# Changes to a nanobody against a cupin domain-containing protein

Target, a cupin domain-containing protein (possibly a single domain of it): MPEPHHEAVELEKILEEARAAGDRWREFLRAGMFSAGVYRLSAGETDDQTPHAEDEIYYVLAGRAELEVEGKRRAVEPGSIAFVAKLAEHRFVDIAEDLELLVIFAPPET

Starting nanobody, numbered sequentially along the chain: QVQLVESGGGLVQAGGSLRLSCAASGRTHMIGTTAWFRQAPGKEREFVAAVKRNGDTKYADSVKGRFTISRDNAKNTVFLQMNSLKPEDTAVYYCAATTSNKLLTEAEEYRYWGQGTQVTVSS

This is the structural model for those sequences.
Amino acid sequence: MPEPHHEAVELEKILEEARAAGDRWREFLRAGMFSAGVYRLSAGETDDQTPHAEDEIYYVLAGRAELEVEGKRRAVEPGSIAFVAKLAEHRFVDIAEDLELLVIFAPPET
Amino acid sequence: QVQLVESGGGLVQAGGSLRLSCAASGRTHMIGTTAWFRQAPGKEREFVAAVKRNGDTKYADSVKGRFTISRDNAKNTVFLQMNSLKPEDTAVYYCAATTSNKLLTEAEEYRYWGQGTQVTVSS
């Protein structure tokens, strides 16, 4: 459908679905200028990402960790918002409590 | 997006061994579970084995005790060690990946697929 669609979603419902499906990653929105999903990591896990062409916003829904961007670390906790520019090296490290993250990509994740 | 490339297929005599590799590239951090499926001529694609990031595994009954799936997280590579091969193991073997952390056995649950590698077991 080339028509724009309008969508209101309940984030807790998306998280419930992701938890029930066991999803590590679940995209719930894809539009022309951006996409969005939830990203879920277990405590103690290693998050190894490679640089990518999209700008990215993380919003921490649950958990505690550090976000490392270009070698600099910053503690994150529920309510933290982080912007990661395209092509920046980044990863979550020292994941102390299971993470659940809202992720927005611009342009849409590919 | 995730790209998967299989290698290690070939011709082997019954009773022999082969080791298949599946190399993942792209957004590999999104992968929760990787599996092997196989398809013999004229048959439907069937589940062989799966492995989660945490190392938990599941096997089809037909391969238990003979095949071992393993994951090298540092290299984003999954292996299938196939021992005691039988002619009925002859098939194209496919690597598949999904963003779920569940040990899923249905092909429809896997979003990303490799091109396949031929395994032929002769008597």
């Amino acid at each position: 459908m080339p028509e724009p669609h309008h969508e209101a979603v309940e984030l807790e419902k998306i998280l419930e679905e992701a938890r029930a499906a066991g999803d590590r990653w679940r995209e719930f929105l894809r539009a022309g200028m951006f996409s969005a999903g939830v990203y879920r990591l277990s405590a103690g896990e290693t998050d190894d990402q490679t640089p990518h062409a999209e700008d990215e916003i993380y919003y921490v829904l649950a958990g505690r960790a550090e976000l490392e961007v270009e070698g600099k670390r910053r503690a994150v906790e529920p309510g933290s918002i982080a912007f990661v520019a395209k092509l920046a090296e980044h990863r979550f490290v020292d994941i102390a409590e299971d993470l659940e993250l809202l992720v927005i990509f611009a342009p849409p994740e590919t | 997006q995730v790209q998967l490339v299989e290698s290690g297929g070939g011709l082997v005599q019954a009773g022999g061994s082969l080791r298949l590799s599946c190399a993942a590239s792209g957004r590999t951090h999104m992968i929760g579970t990787t599996a092997w499926f196989r398809q013999a001529p004229g048959k439907e694609r069937e589940f062989v084995a799966a492995v989660k990031r945490n190392g938990d595994t599941k096997y089809a009954d037909s391969v238990k005790g003979r095949f071992t799936i393993s994951r090298d997280n540092a290299k984003n590579t999954v292996f299938l060690q196939m021992n005691s091969l039988k002619p009925e193991d002859t098939a194209v073997y496919y690597c598949a990946a999904t963003t779920s952390n569940k040990l899923l056995t249905e092909a429809e649950e896997y979003r990303y697929w490799g091109q396949g590698t031929q395994v032929t077991v002769s008597s």

All structures and binding outcomes described here came from computation, and none was measured.

## Design 1: p.His29Trp

With p.His29Trp in CDR1, predicted affinity was about the same as that of the starting nanobody, which remained the reference. His29 had made a backbone hydrogen bond to target Arg24 and rested against target Tyr39 and Gln49. Tryptophan kept these contacts and also reached target Trp25 and Phe105. However, the binder's Arg27 and Met30 both lost contact with Phe105, so the larger ring may simply have taken over surface that its neighbors already covered.

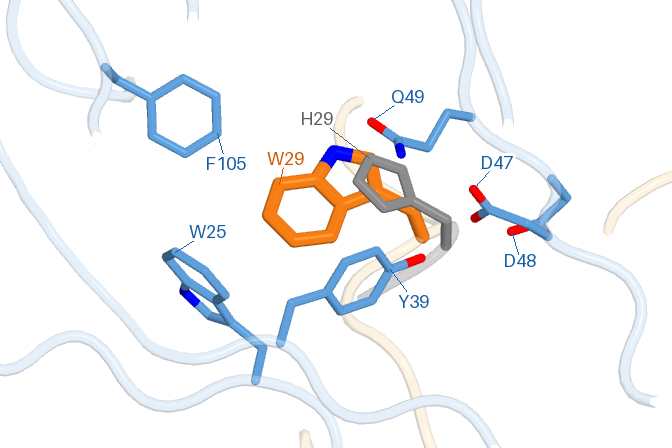
Close-up of p.His29Trp, with the old side chain in gray, the new one in orange and target residues, including Trp25, Tyr39, Gln49 and Phe105, in blue. These views use one predicted model apiece and draw its polar contacts as dashes; the text follows the consensus of the predictions, so the two can differ.

## Design 2: p.Ser100Phe

The CDR3 change p.Ser100Phe underperformed the reference in silico by a wide margin and was dropped. Ser100 had formed a hydrogen bond to the backbone of target Ala21, at the end of a helix. The phenylalanine variant could not be placed reliably on the target, leaving no contacts to compare. A bulky ring with no hydroxyl probably suited this close approach to the target backbone poorly.

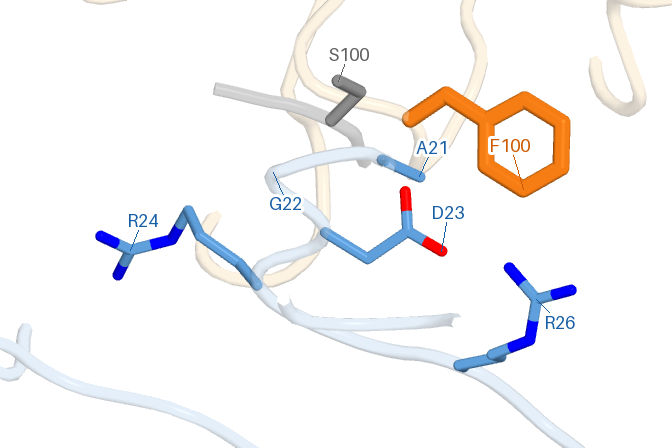
Close-up of p.Ser100Phe with target Ala21, Gly22, Asp23, Arg24 and Arg26.

## Design 3: p.Met30Phe

Predicted affinity was higher with p.Met30Phe in CDR1, and this design became the reference. Met30 had lain against target Trp25 and Phe105, two aromatic residues on strands. Phenylalanine retained both and extended to target Tyr39 and Glu109. A flat, rigid ring plausibly covered this aromatic patch more fully than the flexible methionine chain had.

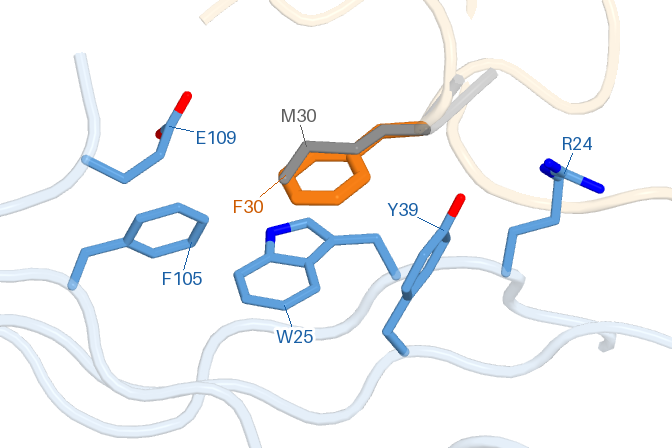
Close-up of p.Met30Phe with target Trp25, Tyr39, Phe105 and Glu109.

## Design 4: p.Arg27Asn

Adding p.Arg27Asn in CDR1 gave a design that outperformed the reference in silico and replaced it, carrying Asn27 and Phe30 forward. Arg27 had formed salt bridges with target Glu54 and Glu109, leaned on His52, Phe105 and Glu109, and hydrogen-bonded to the backbone of Thr110. Asparagine kept only the Thr110 bond and a hydrogen bond to Glu109, while the binder's Phe30 lost touch with target Tyr39.

These contacts did not explain the gain. They did caution against assuming that a residue with salt bridges is necessarily the better choice.

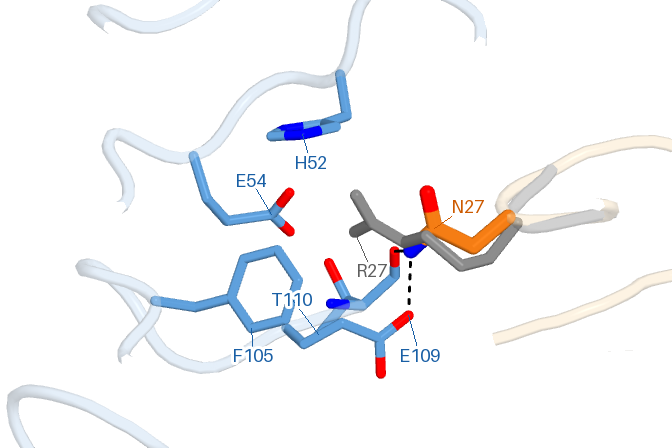
Close-up of p.Arg27Asn with target His52, Glu54, Phe105, Glu109 and Thr110.

## Design 5: p.Ser100His + p.Asn101Pro + p.Lys102Ser

The CDR3 combination p.Ser100His + p.Asn101Pro + p.Lys102Ser had far lower predicted affinity and was discarded. In the reference, this stretch followed the target's main chain: Ser100 bonded to the backbone of Ala21, Asn101 paired backbone to backbone with Gly22, and Lys102 bonded to the backbone of Ala20.

No dependable arrangement of the complex emerged for the variant. Histidine added bulk, proline removed a backbone hydrogen-bond donor, and serine lacked the reach of lysine. Any of these could have disturbed the fit, and their effects could not be separated.

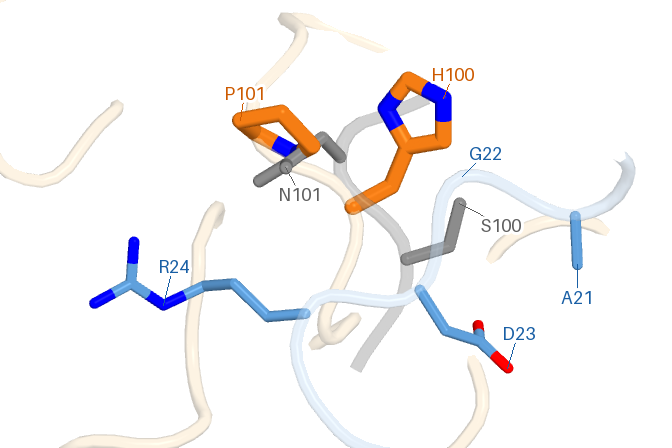
Close-up of p.Ser100His and p.Asn101Pro with target Ala21, Gly22, Asp23 and Arg24.

## Design 6: p.Thr99Trp + p.Asn101Leu + p.Lys102Arg

Together, p.Thr99Trp + p.Asn101Leu + p.Lys102Arg in CDR3 underperformed in silico, so the reference stood. Thr99 had hydrogen-bonded to target Asp23 and to the backbone of Trp25. Tryptophan lost those bonds, although it kept the backbone pairing with target Arg24 and spread across Trp25, Arg26 and Glu27. Leu101 still paired with target Gly22 but gave up the contact with Arg24, and Arg102 bonded to the backbones of both Ala20 and Ala21.

Losing the hydroxyl at position 99 may have cost more than the added surface returned, but no change was tested alone.

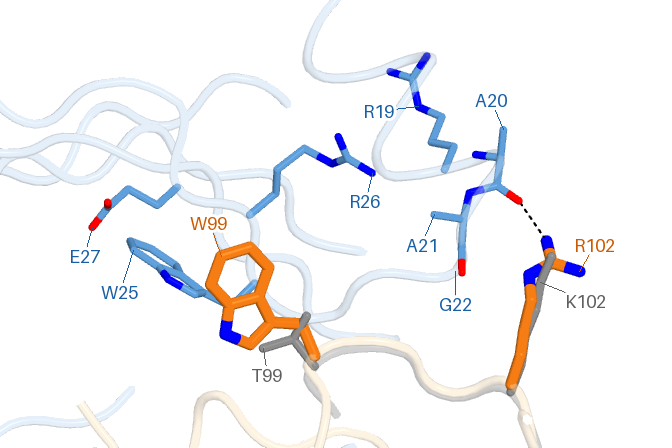
Close-up of p.Thr99Trp and p.Lys102Arg with target Ala20, Ala21, Trp25, Arg26 and Glu27.

## Design 7: p.Phe30Gly

Predicted affinity fell far below the reference with p.Phe30Gly, which was not kept. The CDR1 phenylalanine had nestled against target Trp25, Phe105 and Glu109, and with glycine the binder's position became uncertain. Removing the side chain presumably left the aromatic patch uncovered and may also have loosened the loop.

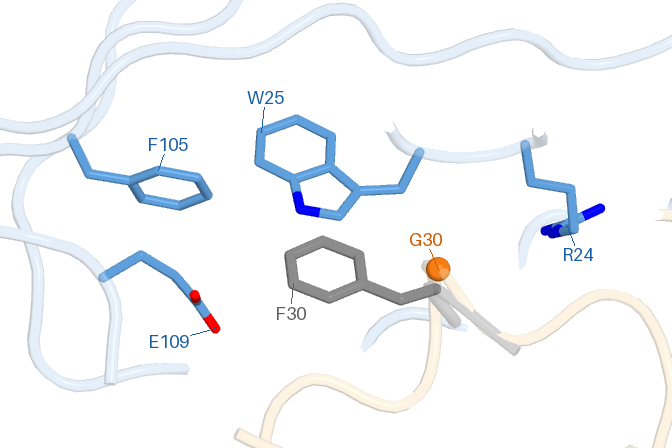
Close-up of p.Phe30Gly with target Arg24, Trp25, Phe105 and Glu109.

## Design 8: p.Ser100Asn

The p.Ser100Asn variant underperformed the reference in silico and was set aside. Asparagine lost the serine's hydrogen bond to target Ala21 and only grazed the stretch from Ala21 to Arg24. Nearby, the binder's Thr99 gained a backbone pairing with target Trp25 and Lys102 gained a bond to the Ala21 backbone, while Asn101 lost contact with Arg24. Even a modestly larger polar side chain seemed to make this part of CDR3 settle differently.

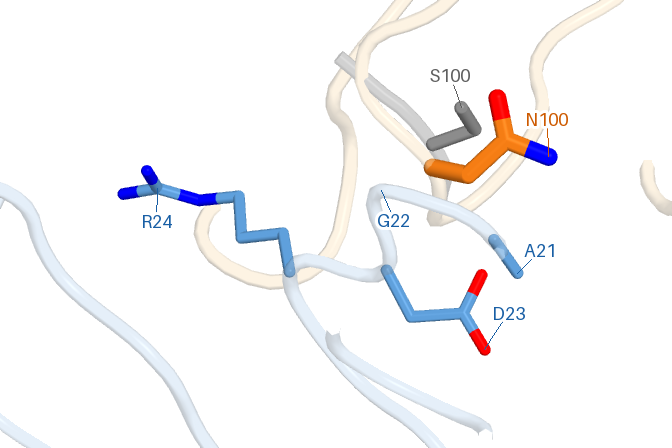
Close-up of p.Ser100Asn with target Ala21, Gly22, Asp23 and Arg24.

## Design 9: p.Thr99Ser

In silico, p.Thr99Ser performed on a par with the reference and was not adopted. Serine reproduced the threonine's hydrogen bonds to target Asp23 and to the backbones of Arg24 and Trp25, and it still lay against Trp25. The binder's Asn101 traded contact with target Arg24 for Gly22. The threonine methyl group therefore appeared dispensable when the hydroxyl remained.

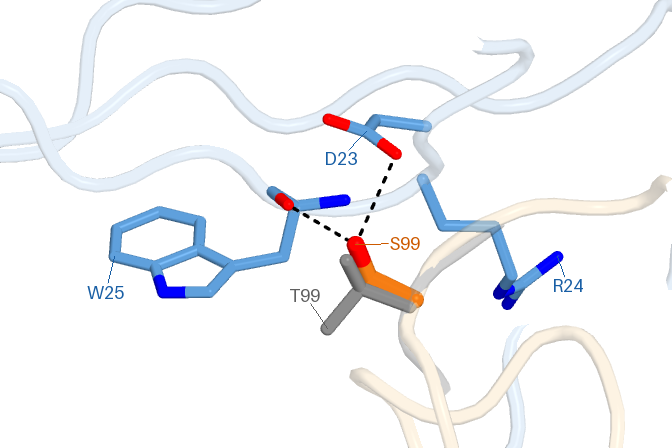
Close-up of p.Thr99Ser with target Asp23, Arg24 and Trp25.

## Design 10: p.Asn27Arg + p.His29Tyr + p.Arg53Glu

Combining p.Asn27Arg + p.His29Tyr + p.Arg53Glu, across CDR1 and CDR2, gave much lower predicted affinity, and the reference was unchanged. Arg27 regained its salt bridges with target Glu54 and Glu109, while the binder's Gln1 lost a hydrogen bond to Glu109. Tyr29 gave up the histidine's hydrogen bond to target Gln49, instead bonding to Glu45 and touching Leu41.

Arg53 had sat near the like-charged target Arg24 while forming a salt bridge with Asp48. Glutamate bridged to Arg24, but lost Asp48 and came close to the acidic Glu45. Reversing the charge on this mixed surface thus exchanged one likely repulsion for another. Arg27 had already fared less well than Asn27 in design 4, but the share of each change in this large loss remained unknown.

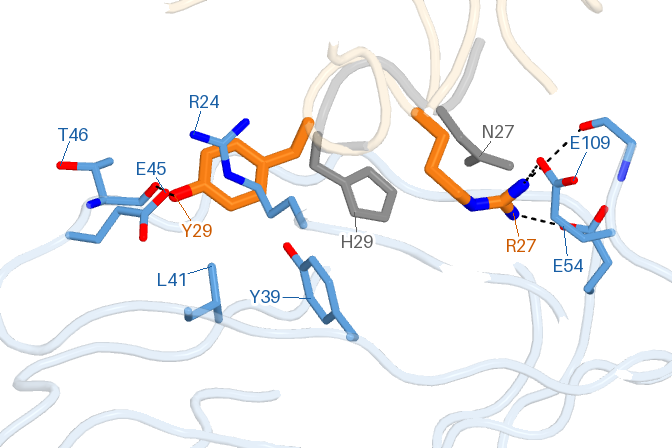
Close-up of p.Asn27Arg and p.His29Tyr with target Arg24, Tyr39, Leu41, Glu45, Glu54, Glu109 and Thr110.

## Design 11: p.Leu104Pro

Predicted affinity was essentially unchanged by p.Leu104Pro, and the reference stayed in place. Neither leucine nor proline made lasting contact with the target from this CDR3 position. The binder's Ser100 gained a backbone hydrogen bond to target Asp23, Asn101 and Lys102 came against Gly22, and Asn101 left Arg24. The loop apparently accommodated proline here, away from the interface.

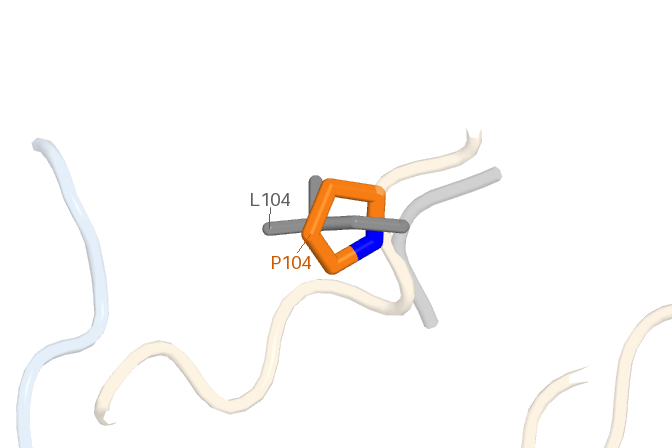
Close-up of p.Leu104Pro, with no target residue near enough to be drawn.

## Design 12: p.Asn27Asp

The change p.Asn27Asp greatly underperformed the reference in silico and was rejected. Asn27 had hydrogen-bonded to target Glu109 and the backbone of Thr110, whereas the aspartate variant yielded no trustworthy binding mode. Aspartate is nearly the same size as asparagine, but it is negatively charged and its side chain cannot normally donate a hydrogen bond. Repulsion from target Glu109 and Glu54, together with the lost donor, was a likely cause.

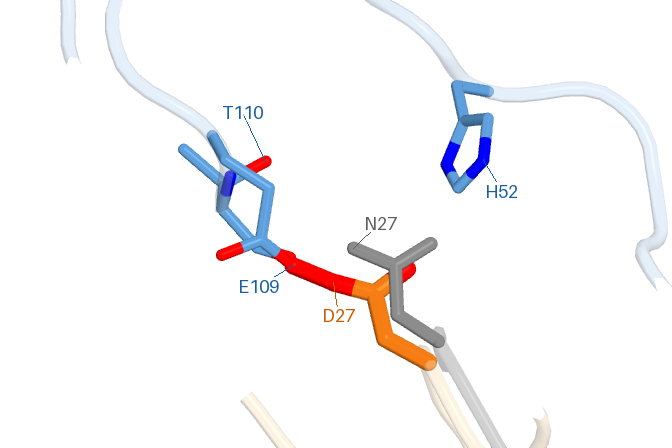
Close-up of p.Asn27Asp with target His52, Glu109 and Thr110.

## Design 13: p.Asn27Lys + p.Thr99Ser + p.Arg111Lys

With p.Asn27Lys + p.Thr99Ser + p.Arg111Lys, predicted affinity was higher, and all three changes joined Phe30 in the new reference. Lys27 formed salt bridges with target Glu54 and Glu109, lay along His52 and Phe105, and kept the bond to the Thr110 backbone, although the binder's Gln1 lost a hydrogen bond to Glu109. Ser99 preserved the threonine's contacts, and Asn101 again shifted from target Arg24 to Gly22. Position 111 in CDR3 had no sustained target contact with either side chain.

Since p.Thr99Ser alone had been neutral, lysine in the acidic site was a plausible source of the gain, but it was never isolated. Arginine had made the same kinds of contact there and fared less well than asparagine, so positive charge alone was not a sufficient explanation.

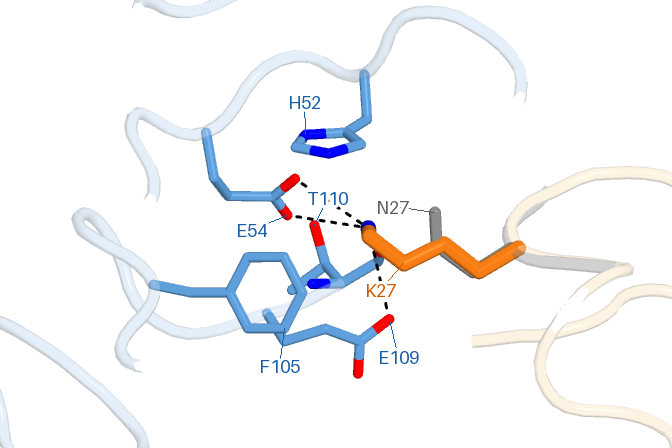
Close-up of p.Asn27Lys with target His52, Glu54, Phe105, Glu109 and Thr110.

## Design 14: p.Phe30Pro

The reference far outperformed p.Phe30Pro in silico and was retained. Phe30 had covered target Trp25, Phe105 and Glu109, but the proline variant could not be docked with any certainty. Proline is nonpolar, yet its short ring probably could not span the patch, and it may have distorted CDR1. Together with the glycine result, this suggested that the position needed a large hydrophobic side chain.

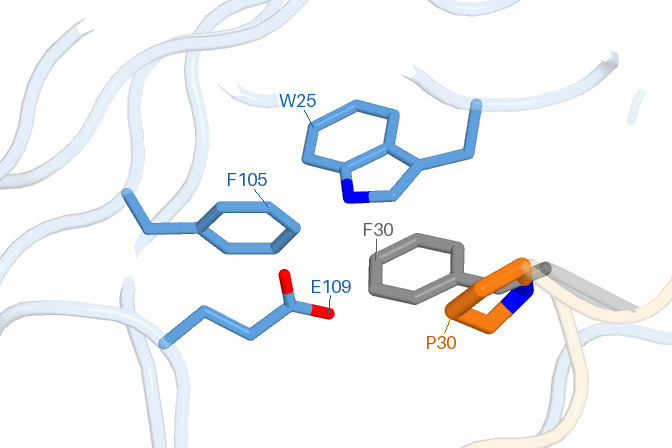
Close-up of p.Phe30Pro with target Trp25, Phe105 and Glu109.

## Design 15: p.Ser100Asn

On the updated reference, p.Ser100Asn again gave lower predicted affinity and was not carried forward. This time asparagine kept the hydrogen bond to the backbone of target Ala21 and added one to Asp23. However, the binder's Ser99 lost its own bond to Asp23, and Asn101 lost contact with Gly22. The Ala21 bond was evidently not enough, and serine's small size seemed the better explanation for the results at this position.

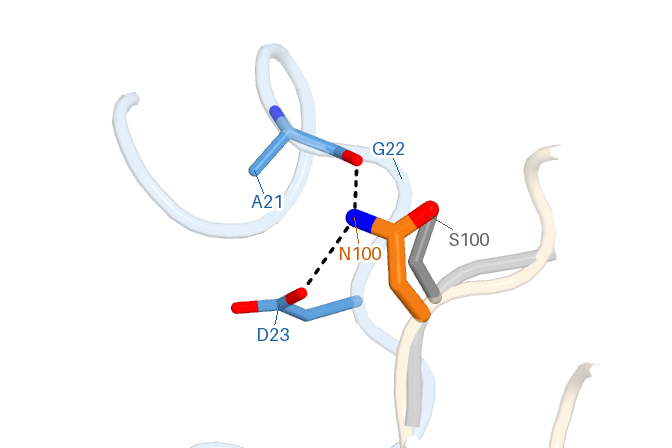
Close-up of p.Ser100Asn with target Ala21, Gly22 and Asp23.

## Design 16: p.Gly32Trp

In CDR1, p.Gly32Trp underperformed the reference in silico and was left out. Gly32 had only brushed target Arg24. Tryptophan pressed against Arg24 and Glu45, but the binder's Ser99 lost its hydrogen bond to target Asp23. The large ring may have crowded the target loop that CDR3 held, at a cost that its new contacts did not repay.

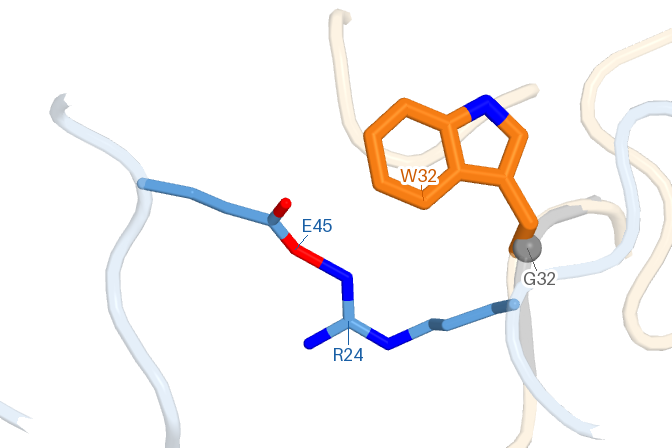
Close-up of p.Gly32Trp with target Arg24 and Glu45.

## The resulting nanobody

The best overall was design 13, which differed from the start by p.Arg27Lys + p.Met30Phe + p.Thr99Ser + p.Arg111Lys. Its predicted affinity was far higher than that of the starting nanobody, and its interface was modelled with confidence.

Final sequence: QVQLVESGGGLVQAGGSLRLSCAASGKTHFIGTTAWFRQAPGKEREFVAAVKRNGDTKYADSVKGRFTISRDNAKNTVFLQMNSLKPEDTAVYYCAATSSNKLLTEAEEYKYWGQGTQVTVSS

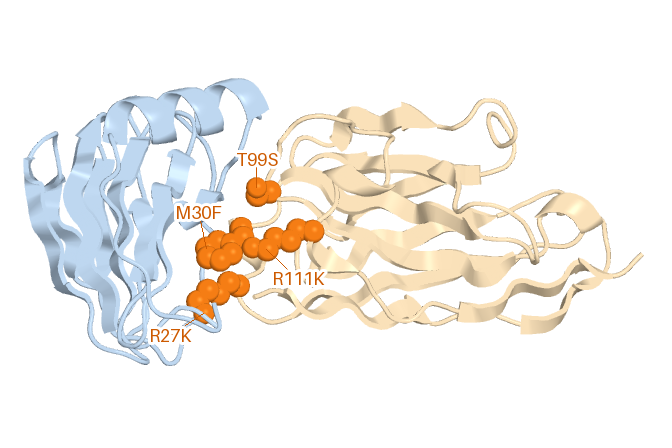
The whole final complex, with the target in pale blue, the binder in pale orange and the side chains that differ from the start as orange spheres.

## What this target wants from a binder

In CDR1, the predictions favored a large hydrophobic side chain at position 30, against target Trp25 and Phe105. Phenylalanine improved on methionine, while glycine and proline fared far worse. At position 27, they favored a hydrogen-bond donor facing target Glu109 and Thr110, either asparagine or, in combination with other changes, lysine. Arginine did less well, and aspartate was strongly disfavored.

In CDR3, positions 99 to 102 followed the target from Ala20 to Trp25, largely through bonds to its backbone. The predictions favored a small hydroxyl side chain at 99 and serine at 100, and both combinations that also replaced Asn101 and Lys102 lost ground.

The binder's Gln1 held target Glu109 and Thr110, His29 met Arg24, Tyr39 and Gln49, and Arg53 bridged to Asp48. Nothing tried at 29 or 53 gave a predicted gain. Overall, the predictions argued against negative charge at 27, a small residue at 30, added bulk at 32 or 100, and new contacts gained at a neighbor's expense.